Substitutions in a minibinder against a bacterial Ap4A hydrolase

The target was a bacterial diadenosine tetraphosphate (Ap4A) hydrolase of the HIT family.

Target sequence: MSCEITSGRRTVPGGAVQETRFFHAHQDVAYPIPGQIVVTAKRHFCFLTEMSQAETSEFLPLVQRIRREQERQLGIEHVYYIYNEDTTHHFHLWMVPRYPWMARFGKSIEAVRPALRHAREQMSSEHHLAAVAEAAAKLRESLAREVEGD

The binder began as this 89-residue design: GRLPEADMTPEQREERARIRAEQYERLLPLQERMLALLAADDAMPDDYGEVYSLFLQAAFYQERGDDPAEFDRLAERLEAALDREEAAQ

Predicted complex (target, then binder):
């Protein structure tokens, strides 16, 4: 058994960047794109219309704070926001950054799936995972400073 | 906020690390099952949203090691969600 496993250092390449009363925000673990964030509801519900007033009041400010820090800390200029209600799953919102390297896959939403495939197939080296971990750490640190006033 | 590591004794740090390692050992096979579902279908994570969101939540607690009861609850829910998705394959 390697020292990383014994010490608890085996990395899930996502990492929590923020927890609030009603939500978790995480770096995506399936597709190692730095600063790709998933905001996940703690309570189980599937449809946007099921979100409570208290959850709604917290949700949009949280997404806005993450979006600002994606730009400020990571230089992310554009983000796709994705949630599909037509599958059996739990409410969450993808915040998928559009990096310049994605231009080869086209514009708009059609570029997202091939970009995710590229990330899975070509961006899983130690160097790439370290960049993901660094991006998550920058977001975590900056978001922690902003939330303490809530 | 998170408990600062500076506020923990060496014994508390060692216990926390042990808890994280135990939770990692439980979470690893669940992660492998989830990634297999995603790879087999060339899926976006949103295609297995319940599984994926439970995994991320469980991983949050595994990384910290400071709420074993919540980790256990999430891991149990994750196992059940994986069973359902695999049965639907």
């Amino acid at each position: 058994m390697s020292c990383e496993i014994t010490s608890g250092r085996r990395t899930v390449p996502g990492g929590a960047v923020q927890e609030t009363r009603f939500f978790h925000a995480h770096q995506d673990v399936a597709y190692p794109i730095p600063g790709q964030i998933v905001v996940t509801a703690k309570r189980h519900f599937c449809f946007l219309t099921e979100m409570s007033q208290a959850e709604t009041s917290e949700f949009l400010p949280l997404v806005q704070r993450i979006r600002r820090e994606q730009e400020r800390q990571l230089g992310i200029e554009h983000v796709y926001y994705i949630y599909n209600e037509d599958t059996t799953h739990h409410f969450h919102l993808w915040m998928v950054p559009r990096y310049p390297w994605m231009a080869r896959f086209g514009k708009s939403i059609e570029a997202v799936r091939p970009a995710l495939r590229h990330a899975r197939e070509q961006m899983s080296s130690e160097h790439h995972l370290a960049a993901v971990a660094e991006a998550a750490a920058k977001l975590r640190e900056s978001l922690a400073r902003e939330v303490e006033g809530d | 906020g998170r408990l600062p590591e500076a506020d923990m004794t060496p014994e508390q740090r060692e216990e926390r690390a042990r808890i994280r390692a135990e939770q990692y050992e439980r979470l690893l096979p669940l992660q492998e099952r989830m990634l297999a579902l995603l790879a087999a279908d060339d899926a976006m994570p949103d295609d297995y949203g319940e599984v994926y969101s439970l995994f991320l939540q469980a991983a949050f607690y595994q990384e910290r090691g400071d709420d074993p009861a919540e980790f256990d609850r999430l891991a149990e829910r994750l196992e059940a969600a994986l069973d359902r998705e695999e049965a639907a394959q």

The site lay across target strands bearing H24, H26, H92 and W94, bordered by loops around R10, V29 and H90 and by the helical arginines R113, R117 and R120. The binder faced it with two helices and the loop between them. All structures and changes in binding described here were computed, and none was checked by experiment.

In trial 1, binding of the L38I + P45A variant was predicted to improve on the starting design. In the binder's first helix, L38 had only grazed the target, whereas I38 settled against target R120. In the loop, A45 kept proline's packing against target Y31 and W94 and added a backbone hydrogen bond to Y31, as binder A43 lost its own. Alanine has an amide hydrogen that proline lacks, which may have helped, but neither substitution was tested alone. Both were carried forward.

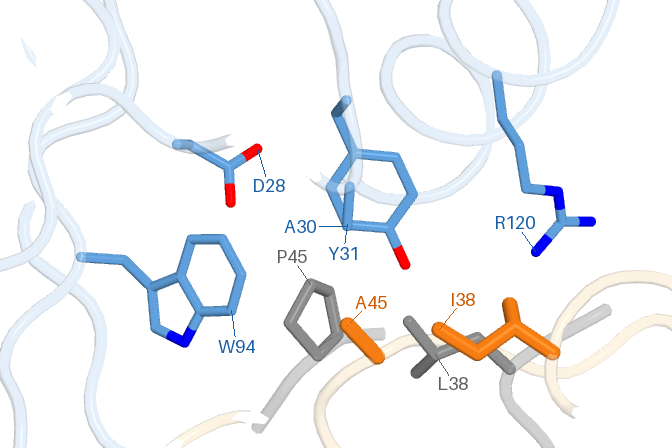
P45A and L38I near target Y31, W94 and R120, with old side chains gray, new ones orange and target residues blue. Only one of the repeated predictions is pictured each time, with dashes for its possible hydrogen bonds; a bond that most other predictions lack is treated as absent in the text.

In trial 2, predicted binding after Y24Q was better than that of the running best. The first-helix tyrosine had lain against target R10, T11 and V12, while glutamine only brushed that loop. The binder shifted, bringing its M44 against target L116 and its D46 backbone into a hydrogen bond with target T87. The benefit may therefore have come from repositioning. Y24Q was kept.

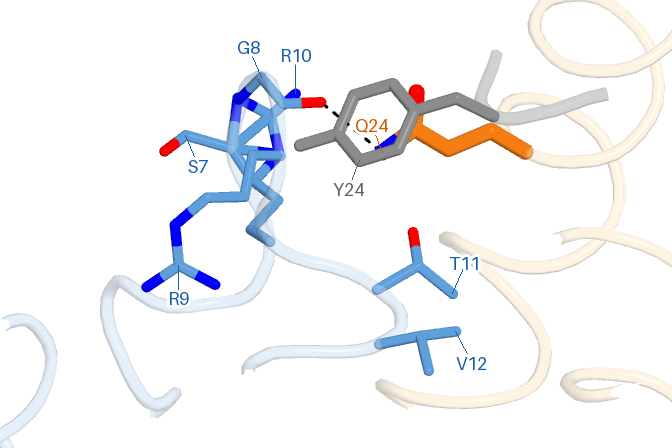
Y24Q beside the target stretch from S7 to V12.

In trial 3, Q31R yielded a binder expected to grip the target more firmly than the running best. Glutamine, in the first helix, had hydrogen-bonded to the backbone of target T11. Arginine bonded to the backbone of target V29 instead, and binder L56 gained packing against target V38. The longer donor plausibly tied this helix closer to the middle of the site. It too was kept.

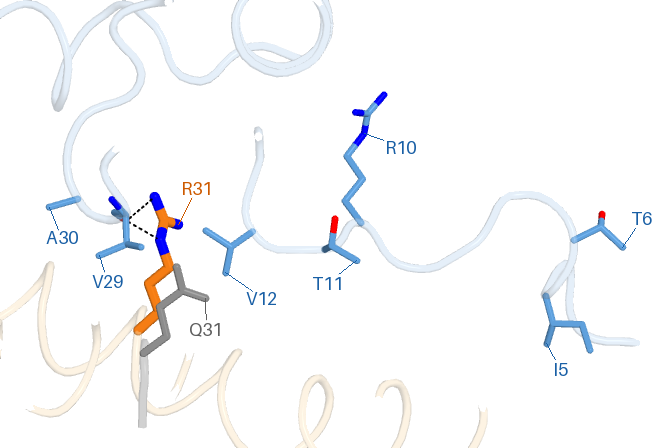
Q31R with target T11, V12, V29 and A30.

In trial 4, modelled binding with R2D + Y52L worsened sharply. Binder position 2 made little contact in either form. Y52, in the second helix, had hydrogen-bonded to target D28 and W94 and rested against A30, H92 and W94, while leucine retained only the W94 packing. Losing the ring and its hydroxyl seemed the likelier cause, though the pair was never separated. Both were dropped.

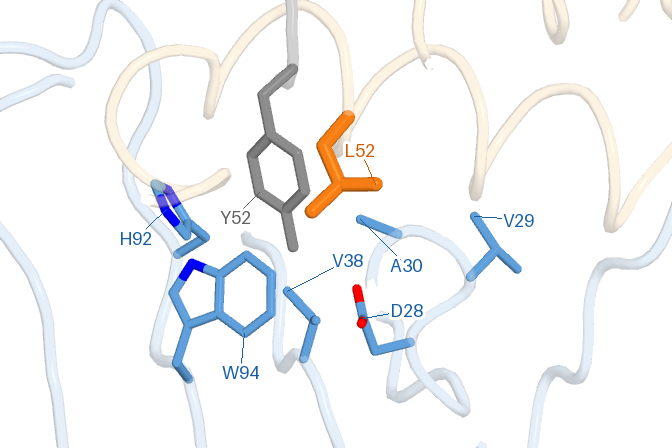
Y52L among target D28, A30, H92 and W94.

The L3N + D42E variant of trial 5 was predicted to bind far less avidly than the running best. Binder L3 had scarcely reached the target. D42, in the connecting loop, had made a salt bridge with target R117 and a backbone hydrogen bond to R113, but glutamate merely skimmed R117. Since the charge was unchanged, the extra methylene may have spoiled the geometry, although L3N could have contributed. Neither was kept.

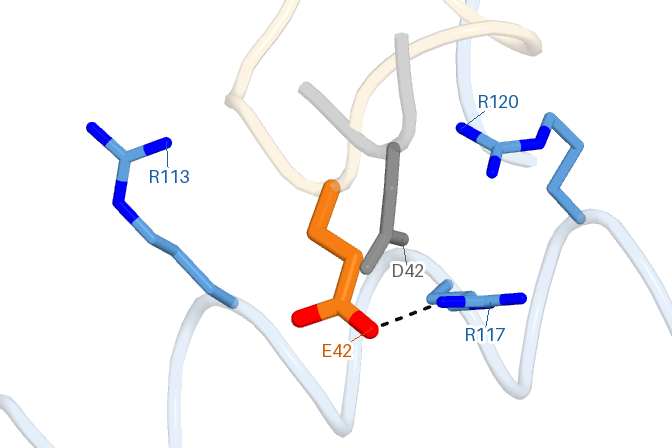
D42E facing target R113, R117 and R120.

Trial 6, E63F, was a computed regression from the running best. This second-helix glutamate had hydrogen-bonded to target H26 and the backbone of A16. Phenylalanine lay against target G15, A16 and R140 but could not form those bonds, and its packing apparently did not make up for them. E63 stayed.

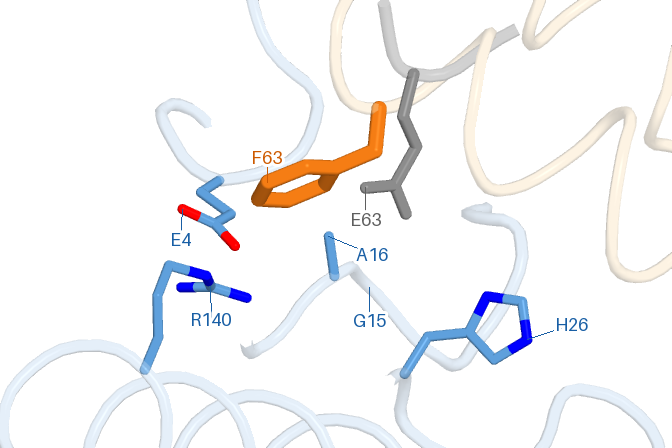
E63F with target G15, A16, H26 and R140.

For the G49T variant in trial 7, predicted binding deteriorated greatly. Glycine, in the second helix, had formed a backbone-to-backbone hydrogen bond with target T87. Threonine instead put a branched side chain against target T88, H90 and H92, while binder R31 lost its bond to V29 and binder D47 its salt bridge with R113. The added bulk probably disturbed a close approach, and glycine was retained.

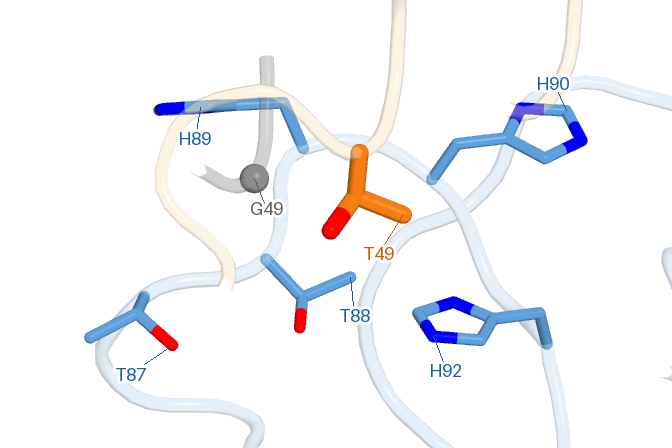
G49T beside target T87, T88, H90 and H92.

In trial 8, computed binding after Q57K was on par with that of the running best. The second-helix glutamine had leaned on target H90, and lysine made only glancing contact there and around H24. Binder F60 gained packing against target A16 as binder G49 lost its bond to T87, changes that may have offset each other. Q57K was not adopted.

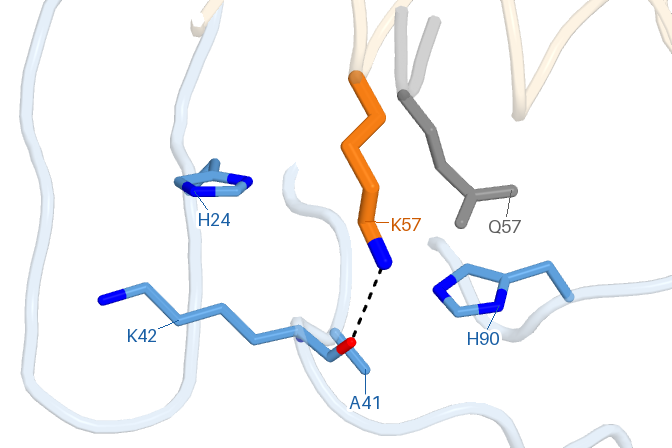
Q57K near target H24, A41, K42 and H90.

In trial 9, Q24F + F55Y gave a binder predicted to hold the target less firmly than the running best. Q24 had by now come to touch target R10 and T11 and to bond with the R10 backbone. Phenylalanine, lacking a polar group, lay against target I5 instead. In the second helix, Y55 met target V29 just as F55 had. The contacts changed more at position 24, but either substitution could have been responsible, and both were discarded.

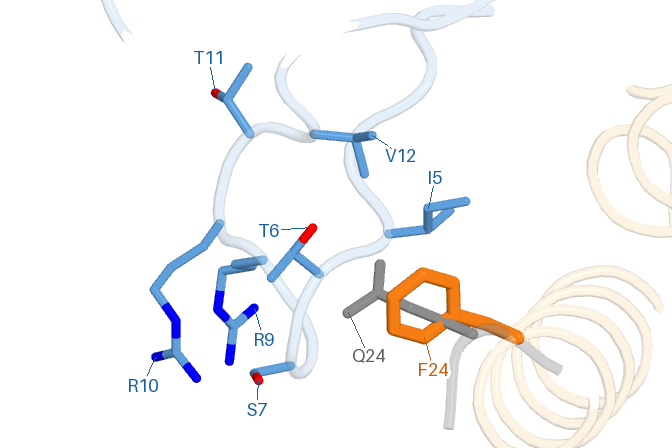
Q24F with target I5, R10, T11 and V12.

In trial 10, predicted binding with L35F worsened. The first-helix leucine had rested on target A30, and phenylalanine reached T6 as well. However, the binder moved, losing the bond from its R31 to target V29 and the packing of its I38 against R120. The larger ring may have pushed the helix out of place, and L35 remained.

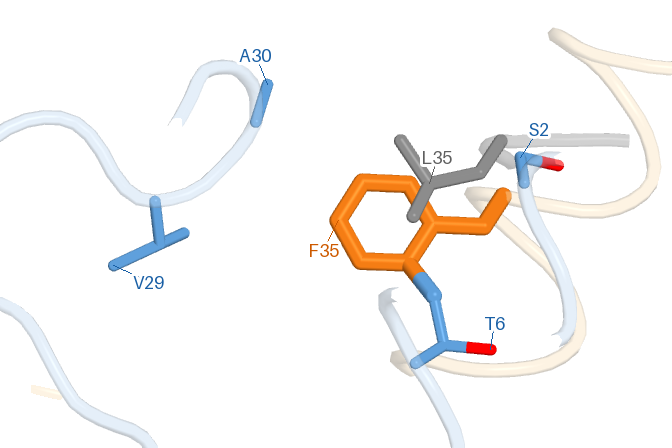
L35F near target T6, V29 and A30.

The F60Q variant of trial 11 was expected to bind less avidly than the running best. From the second helix, F60 had covered target E19 and H24. Glutamine kept only H24, and nearby binder L56 came away from target V38. A broad, flat ring seemed to suit this strand surface better than a flexible amide, and F60 stayed.

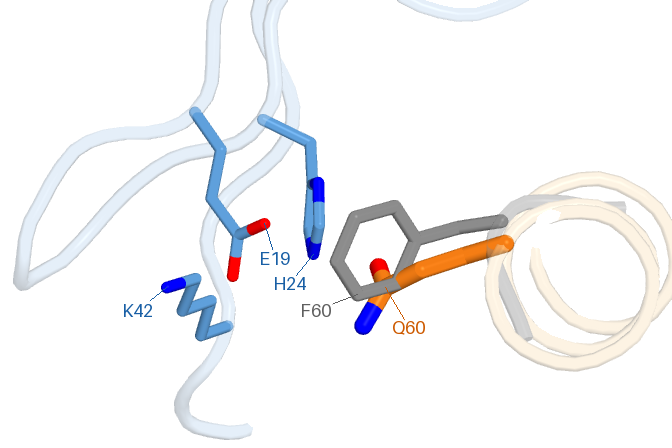
F60Q against target E19, H24 and K42.

Trial 12, Q24Y + S53H, was a predicted improvement on the running best. In the second helix, serine had hardly reached target H90, whereas the larger histidine packed against it and formed a hydrogen bond. The restored Y24 lay on target R10 and T11 without glutamine's backbone bond. The binder also lost its hydrogen bonds to target T87 and a salt bridge with R113. H53 was a plausible source of the gain, since glutamine had earlier beaten tyrosine at 24, but the background had changed and H53 was not tested alone. Both were carried forward.

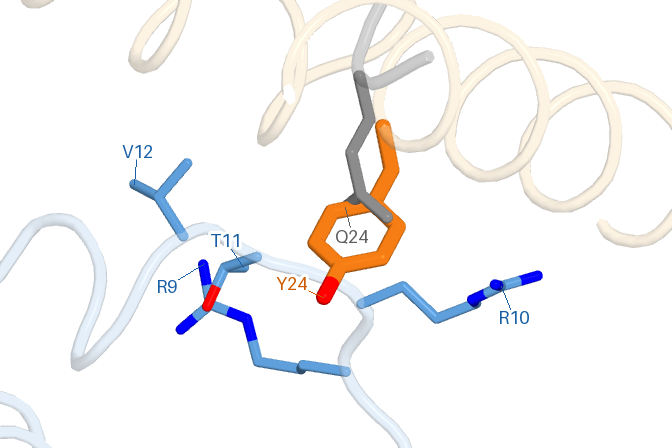
Q24Y beside target R9, R10, T11 and V12.

For the F55M variant in trial 13, modelled binding improved. Phenylalanine had touched target V12 and V29, and methionine touched only V29. Yet binder Y24 and L28 now reached target V12, and binder M34 reached V29, although the connecting loop lost some packing. The slimmer, flexible side chain may have let the first helix close onto the target. F55M was kept.

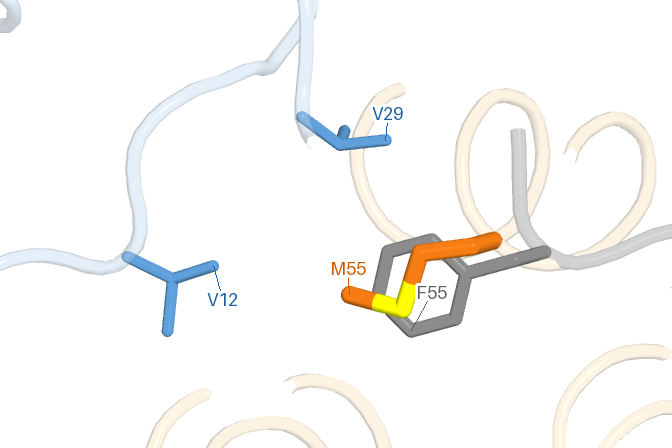
F55M with target V12 and V29.

In trial 14, predicted binding after D47S matched that of the running best. This loop aspartate had already lost its salt bridge with target R113, and both it and serine only brushed target T87. Its charge appeared to matter little at this stage, and the substitution was not taken up.

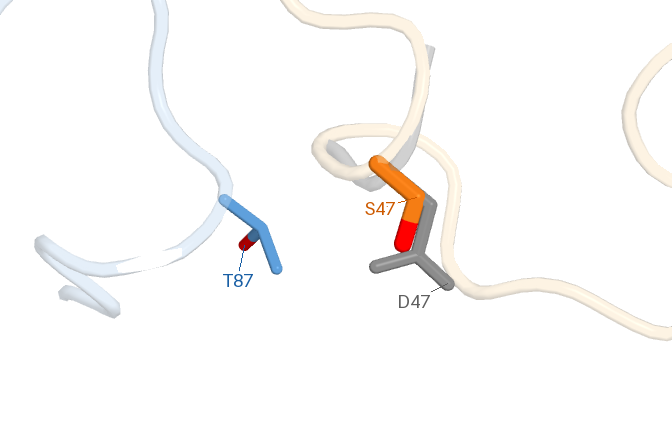
D47S near target T87.

In trial 15, E25P yielded a binder expected to grip the target about as firmly as the running best. Neither residue at this first-helix position made lasting contact. Elsewhere, binder E63 gained a salt bridge with target R9, but binder R20 also drew near that positive charge, and binder D46 lost its bond to target N84. Proline often strains a helix, yet no net cost appeared. E25 stayed.

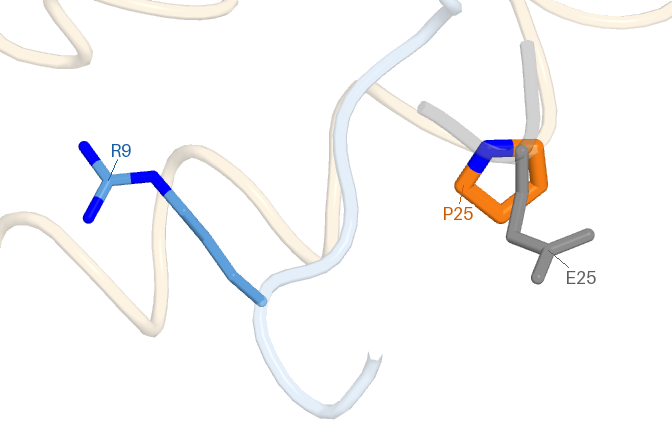
E25P with target R9.

In trial 16, computed binding with R31I + D47H worsened greatly. R31 had lain along target V12 and P13 and bonded to the V29 backbone. The short, nonpolar isoleucine only grazed V12 and V29, and binder L28 and M34 lost their packing too. H47 was as peripheral as D47, so the loss of arginine was the more likely cause, though it was not isolated. Both were rejected.

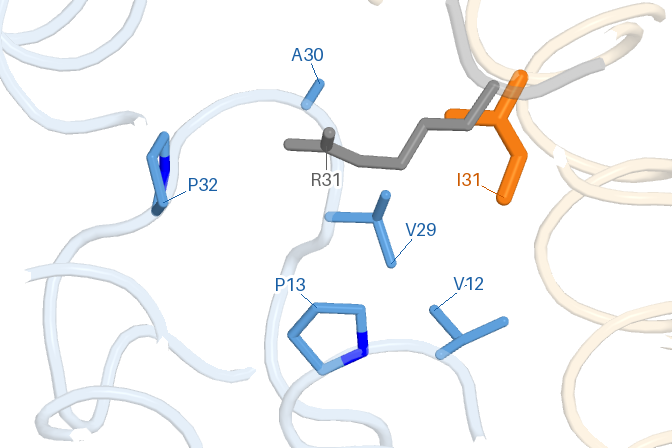
R31I among target V12, P13, V29 and A30.

The best design overall came from trial 13 and was predicted to bind far better than the start. It carried Q31R + L38I + P45A + S53H + F55M, with position 24 back at tyrosine.

Final sequence: GRLPEADMTPEQREERARIRAEQYERLLPLRERMLALIAADDAMADDYGEVYHLMLQAAFYQERGDDPAEFDRLAERLEAALDREEAAQ

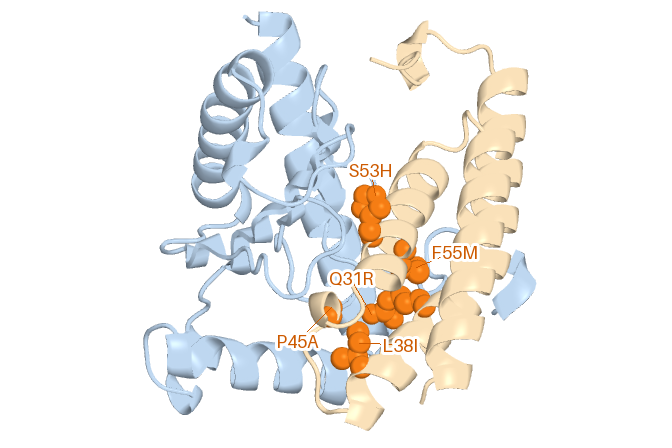
The whole final complex, with the target pale blue, the binder pale orange and side chains that differ from the start as orange spheres.

On the binder's first helix, the predictions favored a long hydrogen-bond donor at 31 to reach the backbone of target V29, and aliphatic side chains at 35 and 38 against the target's A30 and R120 patch. Position 24 was less settled, with both glutamine and tyrosine appearing in improved designs. In the loop, the preferred designs had aspartate at 42 facing the target's arginines and alanine at 45 against target Y31. On the second helix they had glycine at 49, tyrosine at 52 bonded to target D28 and W94, histidine at 53 against H90, methionine at 55 on V29, an aromatic ring at 60 over E19 and H24, and glutamate at 63.

The predictions argued against added bulk at binder positions 35 and 49, an amide at 60 and phenylalanine at 63. With less certainty, because the substitutions came in pairs, they also argued against lengthening D42 or replacing R31 or Y52 with aliphatic residues. The single substitutions at 25, 47 and 57 made little predicted difference.